Substitutions in a nanobody against a phage structural protein

The target, a virion structural protein from an unclassified Caudoviricetes phage (possibly just one domain of it): MAITIPYTRLASFKNLDKNLRWGQAFHSHMELHKITNPEDKEWCDKLWNADDRTAADLLASVVDYNN

The starting nanobody: QVQLQESGGGLVQAGGSLRLSCAASGTSSDYYIWGWYRQAPGKQREWVAGIASNDRTQYADFVKGRFTISRDNAKNTVFLQMNSLKPEDTAVYYCNRLDIFDENDHLPWGKGTQVTVSS

A model of the two together, with the target as the first chain:
Amino acid sequence: MAITIPYTRLASFKNLDKNLRWGQAFHSHMELHKITNPEDKEWCDKLWNADDRTAADLLASVVDYNN
Amino acid sequence: QVQLQESGGGLVQAGGSLRLSCAASGTSSDYYIWGWYRQAPGKQREWVAGIASNDRTQYADFVKGRFTISRDNAKNTVFLQMNSLKPEDTAVYYCNRLDIFDENDHLPWGKGTQVTVSS
Repeated sequence: MAITIPYTRLASFKNLDKNLRWGQAFHSHMELHKITNPEDKEWCDKLWNADDRTAADLLASVVDYNN
Repeated sequence: QVQLQESGGGLVQAGGSLRLSCAASGTSSDYYIWGWYRQAPGKQREWVAGIASNDRTQYADFVKGRFTISRDNAKNTVFLQMNSLKPEDTAVYYCNRLDIFDENDHLPWGKGTQVTVSS
């Protein structure tokens, strides 16, 4: 199953923990650590390690605009 | 605060074409997602198409193949080319823009632009 990110969850998210990169904060917010299948976990790990440019590209590939 | 202005709507015969535009002001983010949405009377607003700052595009199933979303970064503008229009495409069309990393989470809606497709 391919990971998708609801648009409304993305649009309402604020990074309140300035010790984290945005990708790490969003990863924690969405509880992506709970995803265990290998393909989706790889995407989640990439988000955790991403700078802003990479995080934006990763998100653009998986946003569910219909929520 | 981001401000959005839609334009390009009008009355068109079925099978015709229109090109919608939406300009944003008040933002300079490099990382964003544009969306086109529509709302017919008595219906909920529904997503039509999206384009991200990396040019990745997506379309709702009902409009795939007939509409093309595009952008002009220099003008902070998104477009929707609408071909092969059908009466069921009649709606007010809205754009919005999400600046992905902006901590202001207000997603402003413009007034929209009316598209009316006659049979």

The site combines helical target residues, including Y7, L10, A11, W22 and much of the stretch from D52 to V62, with loop residues such as K14, V63, Y65 and N66. The nanobody meets it with all three binding loops (CDR1, CDR2 and CDR3) and part of its framework. Residues are numbered sequentially along each chain, with no antibody numbering scheme.

Nothing here was measured: all structures and binding effects are computational predictions. Every substitution is in the nanobody, and each mutant is made from and compared with the parent sequence, meaning the best design up to that point.

1. I33 in CDR1 rests against target Y65, and D105 in CDR3 against target K14. Is I33T with D105P predicted to strengthen or weaken binding? Weaken it, so the parent stays. T33 hydrogen-bonds to Y65, but P105 only grazes target A11 and F13, and the nanobody's L107 leaves target A11. Less nonpolar bulk at 33 or a stiffer CDR3 could be responsible.

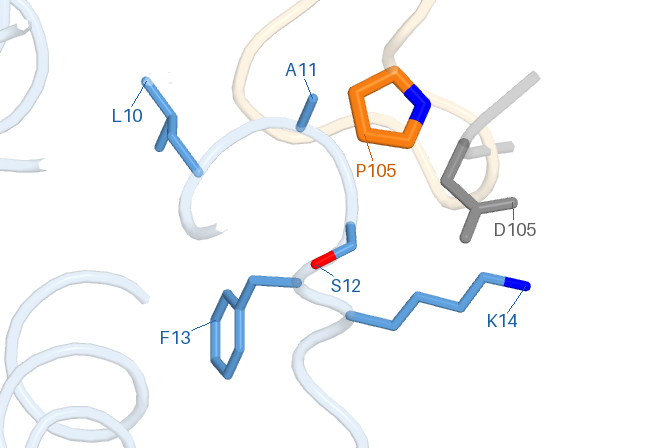
D105P near target A11, F13 and K14, with the old side chain in gray, the new one in orange and target residues in blue. Dashes in these pictures mark polar contacts in a single prediction; the text follows the consensus of the predictions, so the two can differ.

2. N54 in CDR2 hydrogen-bonds to target D57. How does N54L affect predicted binding? Negatively, and it is dropped. Leucine still touches D57 but cannot donate a side-chain hydrogen bond, which probably leaves the carboxylate with a poorer partner. The nanobody's F101 also loses touch with target A55.

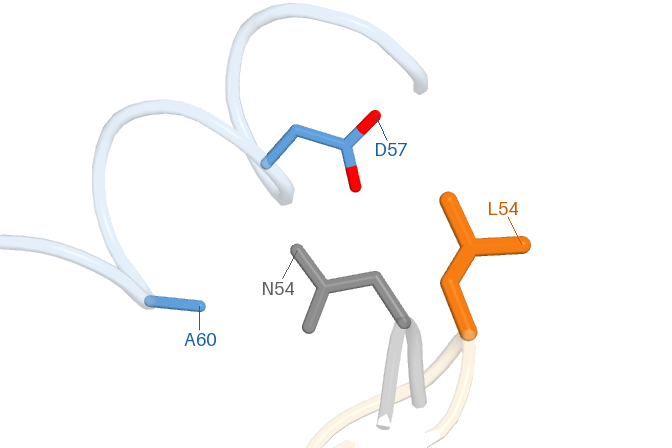
N54L beside target D57 and A60.

3. Y31 in CDR1 lies against target R53 and A56, while E103 in CDR3 forms a salt bridge with target K18. What happens with Y31K and E103W? Predicted binding falls sharply, and the parent stays. The complex can no longer be modelled reliably. A lysine near R53 may be repelled, and tryptophan cannot form the salt bridge, but the two effects cannot be separated.

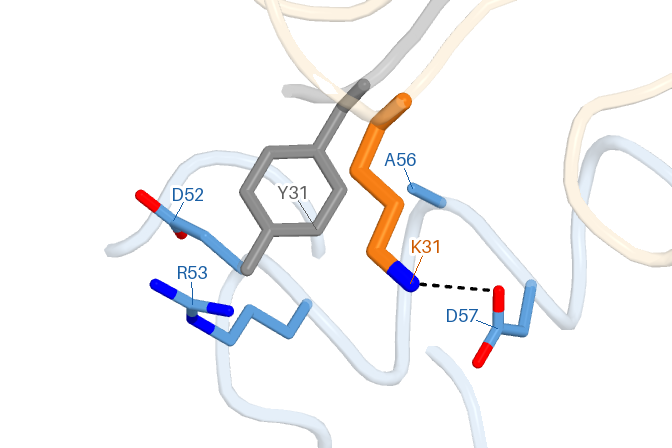
Y31K with target D52, R53, A56 and D57.

4. F101 in CDR3 sits among target W22, D52, A55 and A56. Does F101D leave binding better or worse? Far worse, by prediction, with no trustworthy arrangement of the complex, so it is discarded. Aspartate probably suits this patch poorly because it removes a broad nonpolar ring and brings a negative charge close to D52.

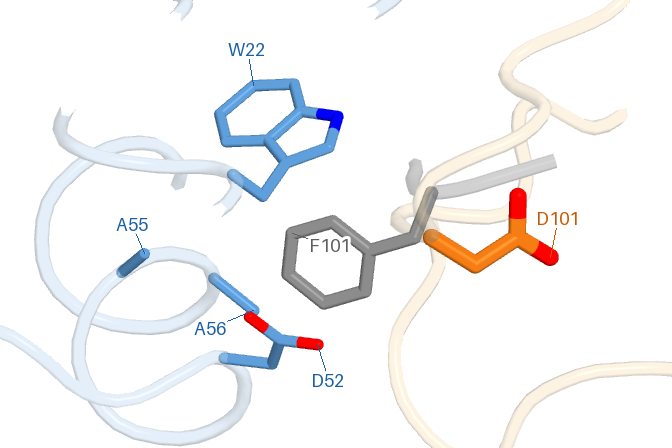
F101D with target W22, D52, A55 and A56.

5. I33 touches target Y65, and N104 in CDR3 has no lasting target contact. Does the I33L, N104R mutant bind more tightly? Yes, much more tightly in the prediction, and it becomes the parent sequence. L33 reaches target Y7 and V63, while R104 only brushes target K14. The nanobody's W47 gains target N66, and its Q58 bonds to the target's V63 backbone, although D105 and L107 lose contacts. Leucine's shape plausibly fits this hydrophobic spot better, but this pair alone cannot assign the credit.

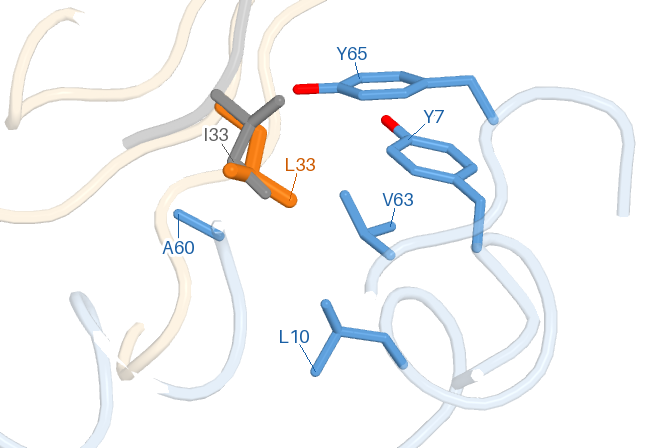
I33L with target Y7, L10, V63 and Y65.

6. L33 now meets target Y7 and V63, and I51 in CDR2 just grazes target Y65. Does L33W with I51F do anything to binding? Yes, it is predicted to weaken it greatly, and neither is kept. W33 spreads across target L10, L59, A60, V63 and Y65, while F51 stays marginal. The nanobody's N54 loses its bond to target D57, and F101 loses target A55. The added bulk may push the rest of the interface out of place.

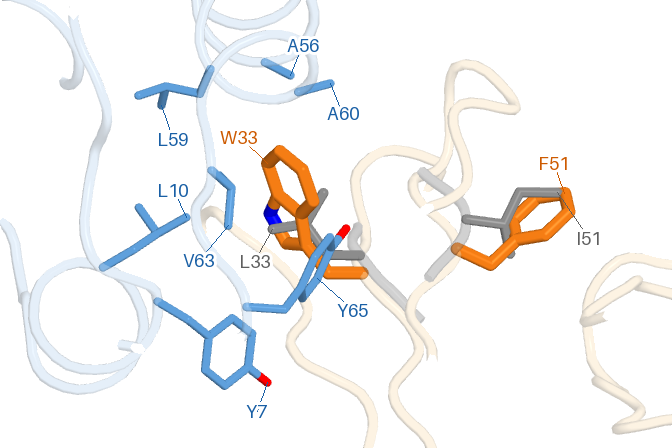
L33W and I51F with target Y7, L10, L59, A60, V63 and Y65.

7. D30 in CDR1 makes no consistent contact with the target. Is D30E predicted to strengthen or weaken binding? Neither, so the parent stays. E30 is just as unengaged, although the nanobody's Q58 picks up a bond to the target's A60 backbone. Lengthening an acid that has no partner presumably changes little.

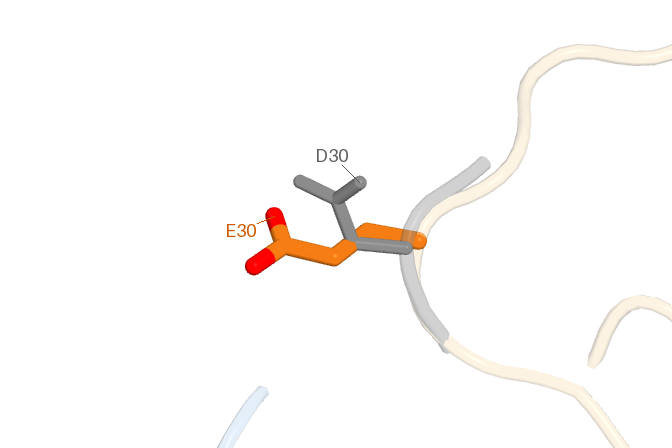
D30E, with no target residue close enough to be drawn.

8. In CDR3, L98 contacts target Y7, L10 and A11, and F101 covers the patch beside target W22. What is the impact of L98H with F101L? Most likely negative, so the pair is set aside. H98 loses target L10, L101 loses target A55, and the bond from N54 to target D57 disappears. Gains elsewhere do not compensate, perhaps because a more polar residue and a smaller one cover these nonpolar surfaces less well.

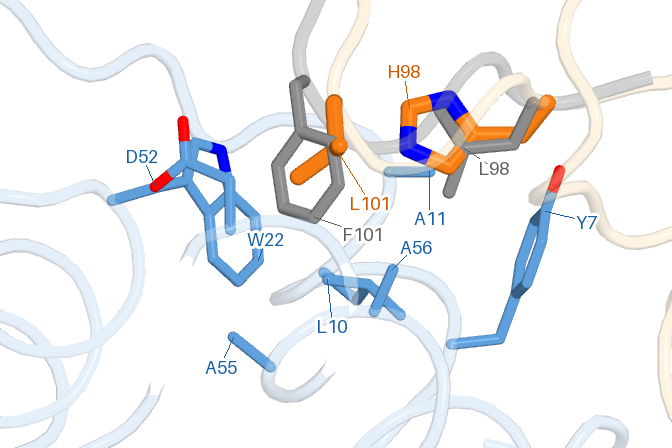
F101L and L98H with target Y7, L10, A11, W22 and A55.

9. I51 lies at the fringe of target Y65. What happens if I51L goes in? Predicted binding stays put, and I51 is retained. Leucine skims Y65 just as lightly, as one might expect from a similar side chain at a peripheral position.

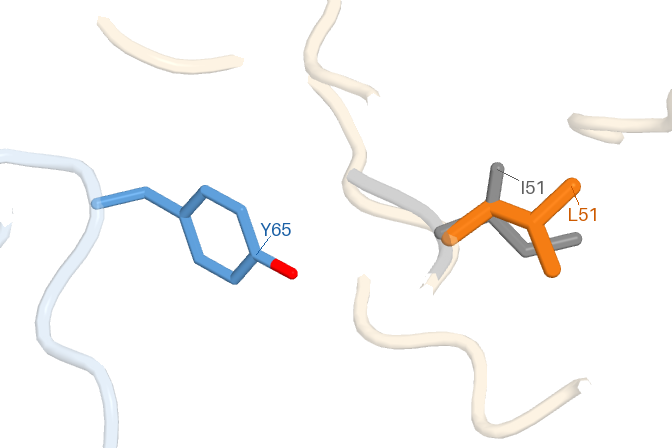
I51L near target Y65.

10. Q58 in CDR2 hydrogen-bonds to the backbone of target V63 and leans on target Y65. Is binding better or worse with Q58K? Better, by prediction, and this mutant becomes the parent sequence. K58 keeps those contacts and adds a bond to the target's S61 backbone. In the framework, Y37 now bonds to the backbone of target Y65, and W47's backbone to target N66. Lysine's long reach and charged tip probably suit the carbonyl oxygens exposed where the target helix ends.

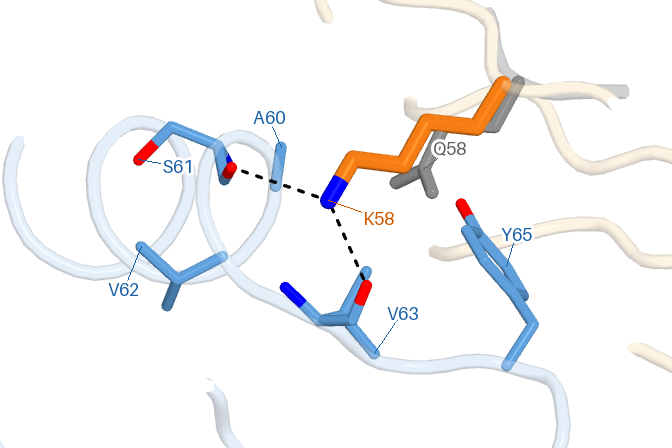
Q58K with target S61, V63 and Y65.

11. In this parent, L33 nestles among target Y7, A60, V63 and Y65. Does L33V bind more tightly? No, it is predicted to bind far less tightly, and leucine stays. V33 keeps Y7 and Y65 but loses A60 and V63, and the new framework hydrogen bonds vanish. Valine appears too short to fill the space. As the only substitution here, it shows that position 33 matters in its own right.

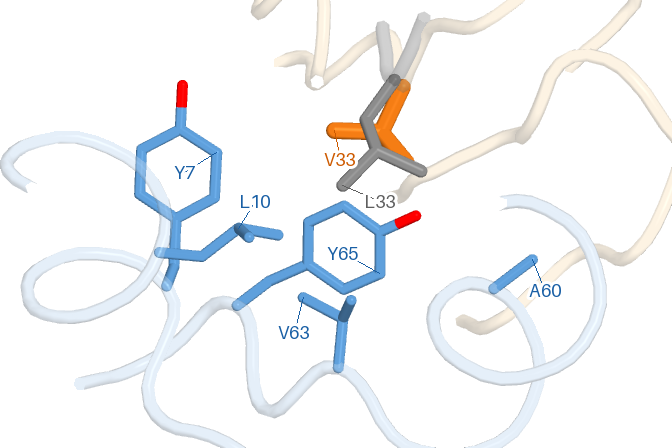
L33V with target Y7, A60, V63 and Y65.

12. Y31 touches target D52, R53 and A56, while R56 in CDR2 lies along target A60 and S61. Does Y31L with R56G change binding at all? Yes, it weakens predicted binding, so the parent stays. L31 keeps the same neighbours, and D30 gains a salt bridge to target R53, but G56 has no stable contact. Losing arginine's long side chain is a plausible cause, though Y31L may contribute.

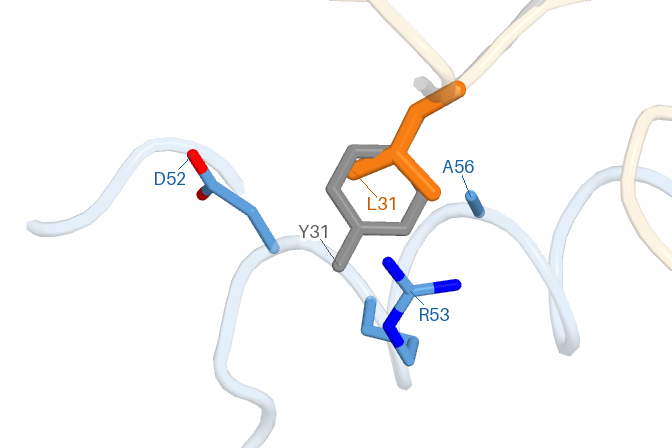
Y31L with target D52, R53 and A56.

13. K58 bonds to the backbone of target S61 and V63, and L107 in CDR3 brushes target Y7. Are K58H and L107I together predicted to strengthen or weaken binding? Weaken it, and both are dropped. H58 still touches target Y65 but loses the backbone bonds, I107 falls out of contact, and the Y37 and W47 hydrogen bonds go too. Histidine may lack the necessary reach and charge, though it is not tested alone.

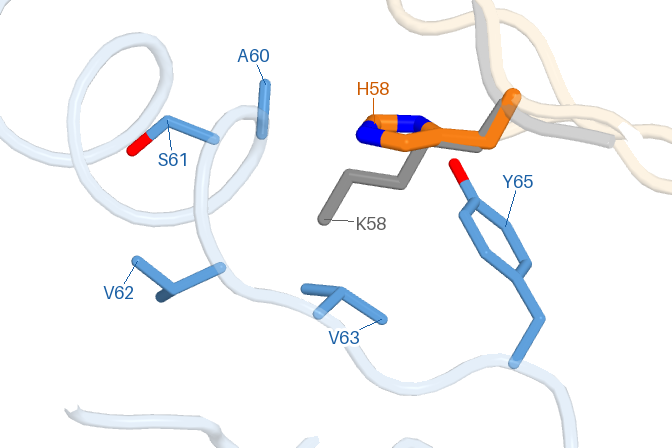
K58H with target S61, V63 and Y65.

14. A52 in CDR2 lightly touches target A60 and Y65, and F101 fills its patch by target W22. How do A52T and F101T affect binding? Very negatively, most likely, so the parent stays. No dependable model of the complex emerges. This echoes F101D, suggesting that a small polar residue cannot replace the ring, although A52T could also do harm.

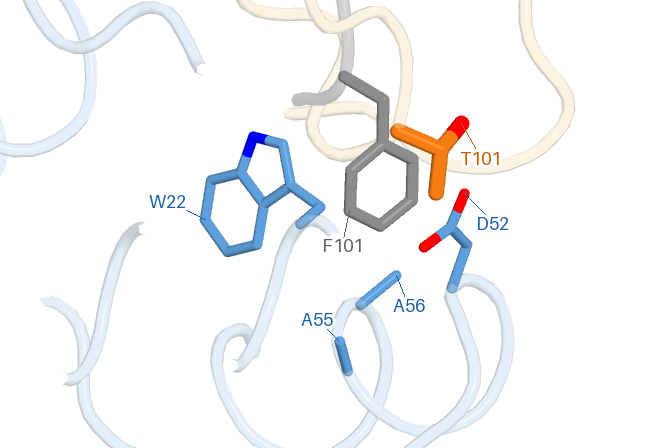
F101T with target W22, D52, A55 and A56.

15. W34 in CDR1 makes only glancing contact with target Y65, and E103 has its salt bridge to target K18. What happens with W34V and E103D? Predicted binding increases, making this the parent sequence. V34 remains marginal, and D103 gives up the bridge to hover near target K14 and N15. The nanobody's N96 now meets target Y7, and R104 bonds to the backbone of target L10 and A11, though W47 loses its bond to target N66. CDR3 may settle more favorably, but the substituted residues' own contacts do not explain the gain.

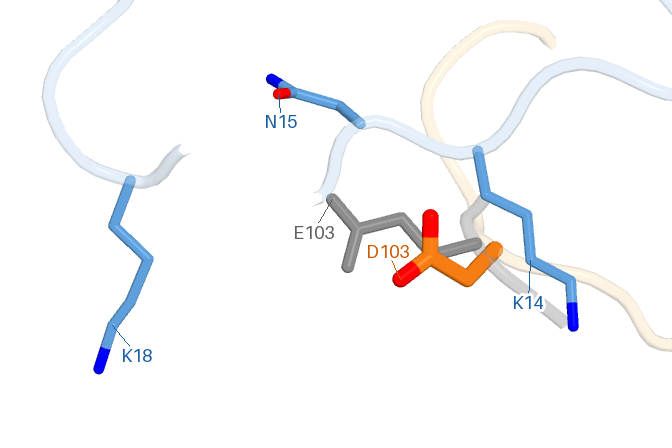
E103D with target K14, N15 and K18.

16. G35 in CDR1 is just within reach of target Y65, and A52 rests on target A60. Is binding better or worse with G35L and A52Y? Much worse in the prediction, and neither is kept. L35 reaches target Y7 and Y65, while Y52 contacts target A56, D57 and A60 and hydrogen-bonds to D57. However, L33 loses target V63, N54 loses its D57 bond, and R56 loses target A60. The larger side chains seem to crowd out established contacts.

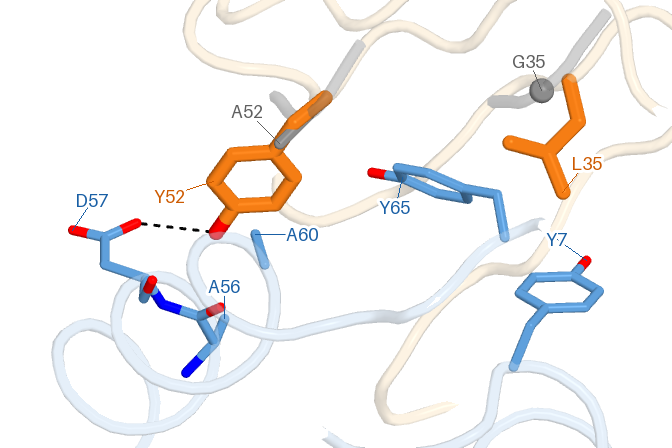
A52Y and G35L with target Y7, A56, D57, A60 and Y65.

17. L33 sits against target Y7, V63 and Y65. Does L33T bind more tightly? No, its predicted binding is far weaker, so it is rejected. T33 keeps Y7 and hydrogen-bonds to Y65, but it loses V63, and N54 no longer bonds to target D57. As with valine, a short branched side chain probably underfills the space, and the new hydrogen bond does not make up for it.

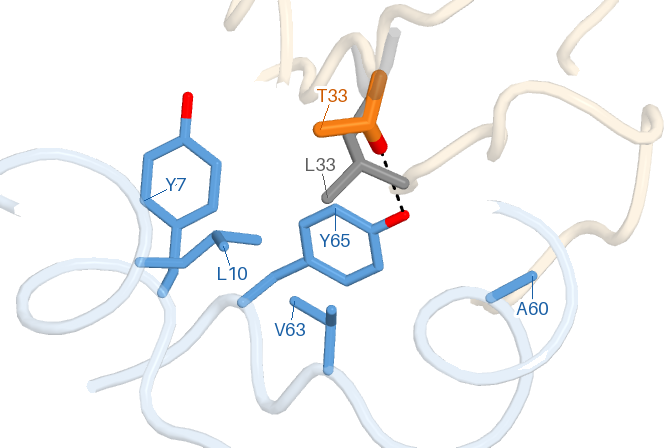
L33T with target Y7, V63 and Y65.

18. R56 runs along target A60 and S61, and F101 contacts target W22, D52, A55 and A56. Does R56Y with F101L do anything to binding? Yes, it weakens predicted binding considerably, and the parent stays. Y56 keeps arginine's partners, but L101 loses A55 and A56. N96 also leaves target Y7, and R104 loses its bonds to target L10 and A11. Leucine may hold CDR3 in place less well than phenylalanine, though R56Y could share the blame.

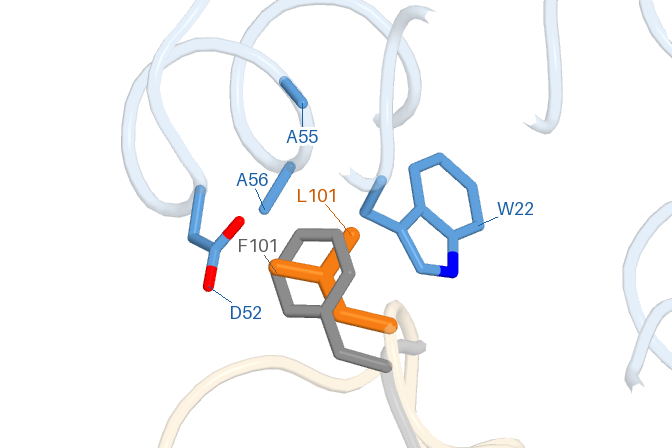
F101L with target W22, D52, A55 and A56.

The best design overall is mutant 15, which carries I33L, W34V, Q58K, E103D and N104R. It has a confidently modelled interface and is predicted to bind far better than the starting nanobody.

Its sequence: QVQLQESGGGLVQAGGSLRLSCAASGTSSDYYLVGWYRQAPGKQREWVAGIASNDRTKYADFVKGRFTISRDNAKNTVFLQMNSLKPEDTAVYYCNRLDIFDDRDHLPWGKGTQVTVSS

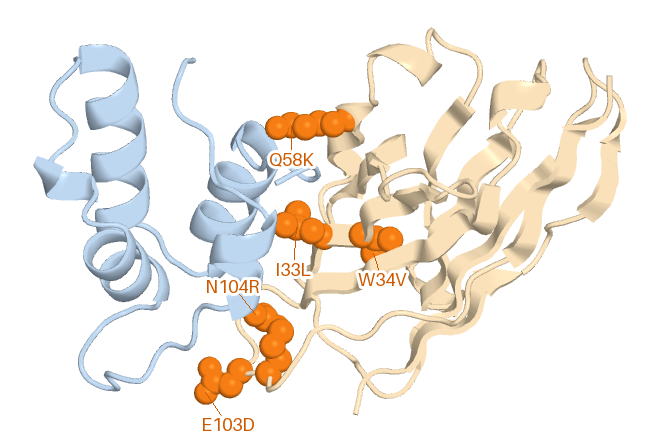
The whole final complex, with the target in pale blue, the nanobody in pale orange and side chains that differ from the start as orange spheres.

For this target, the predictions favor well-fitted hydrophobic side chains at nanobody positions 33 and 101. Position 33 does best with leucine against target Y7, V63 and Y65. Valine and threonine appear too small, and tryptophan, tried only with another substitution, may be too large. Position 101 does best with phenylalanine against target W22, A55 and A56, and every mutant replacing it fares worse. L98 and I100 extend this nonpolar surface, though the evidence for each is thinner.

Around that core, the predictions favor lysine at 58 to reach the target's S61 and V63 backbone, and asparagine at 54 to hydrogen-bond to target D57. Y31 and R56 look worth keeping, and V34, D103 and R104 belong to the best design, but all of these were changed only in pairs. Conservative substitutions at 30 and 51 make little predicted difference, and the salt bridge to target K18 appears dispensable.

The things to avoid are an acid or other small polar residue at 101, a short side chain at 33, leucine in place of the hydrogen-bond donor at 54, and bulk added at 35 and 52 together. In these models, new contacts are a poor bargain when they displace ones that already fit.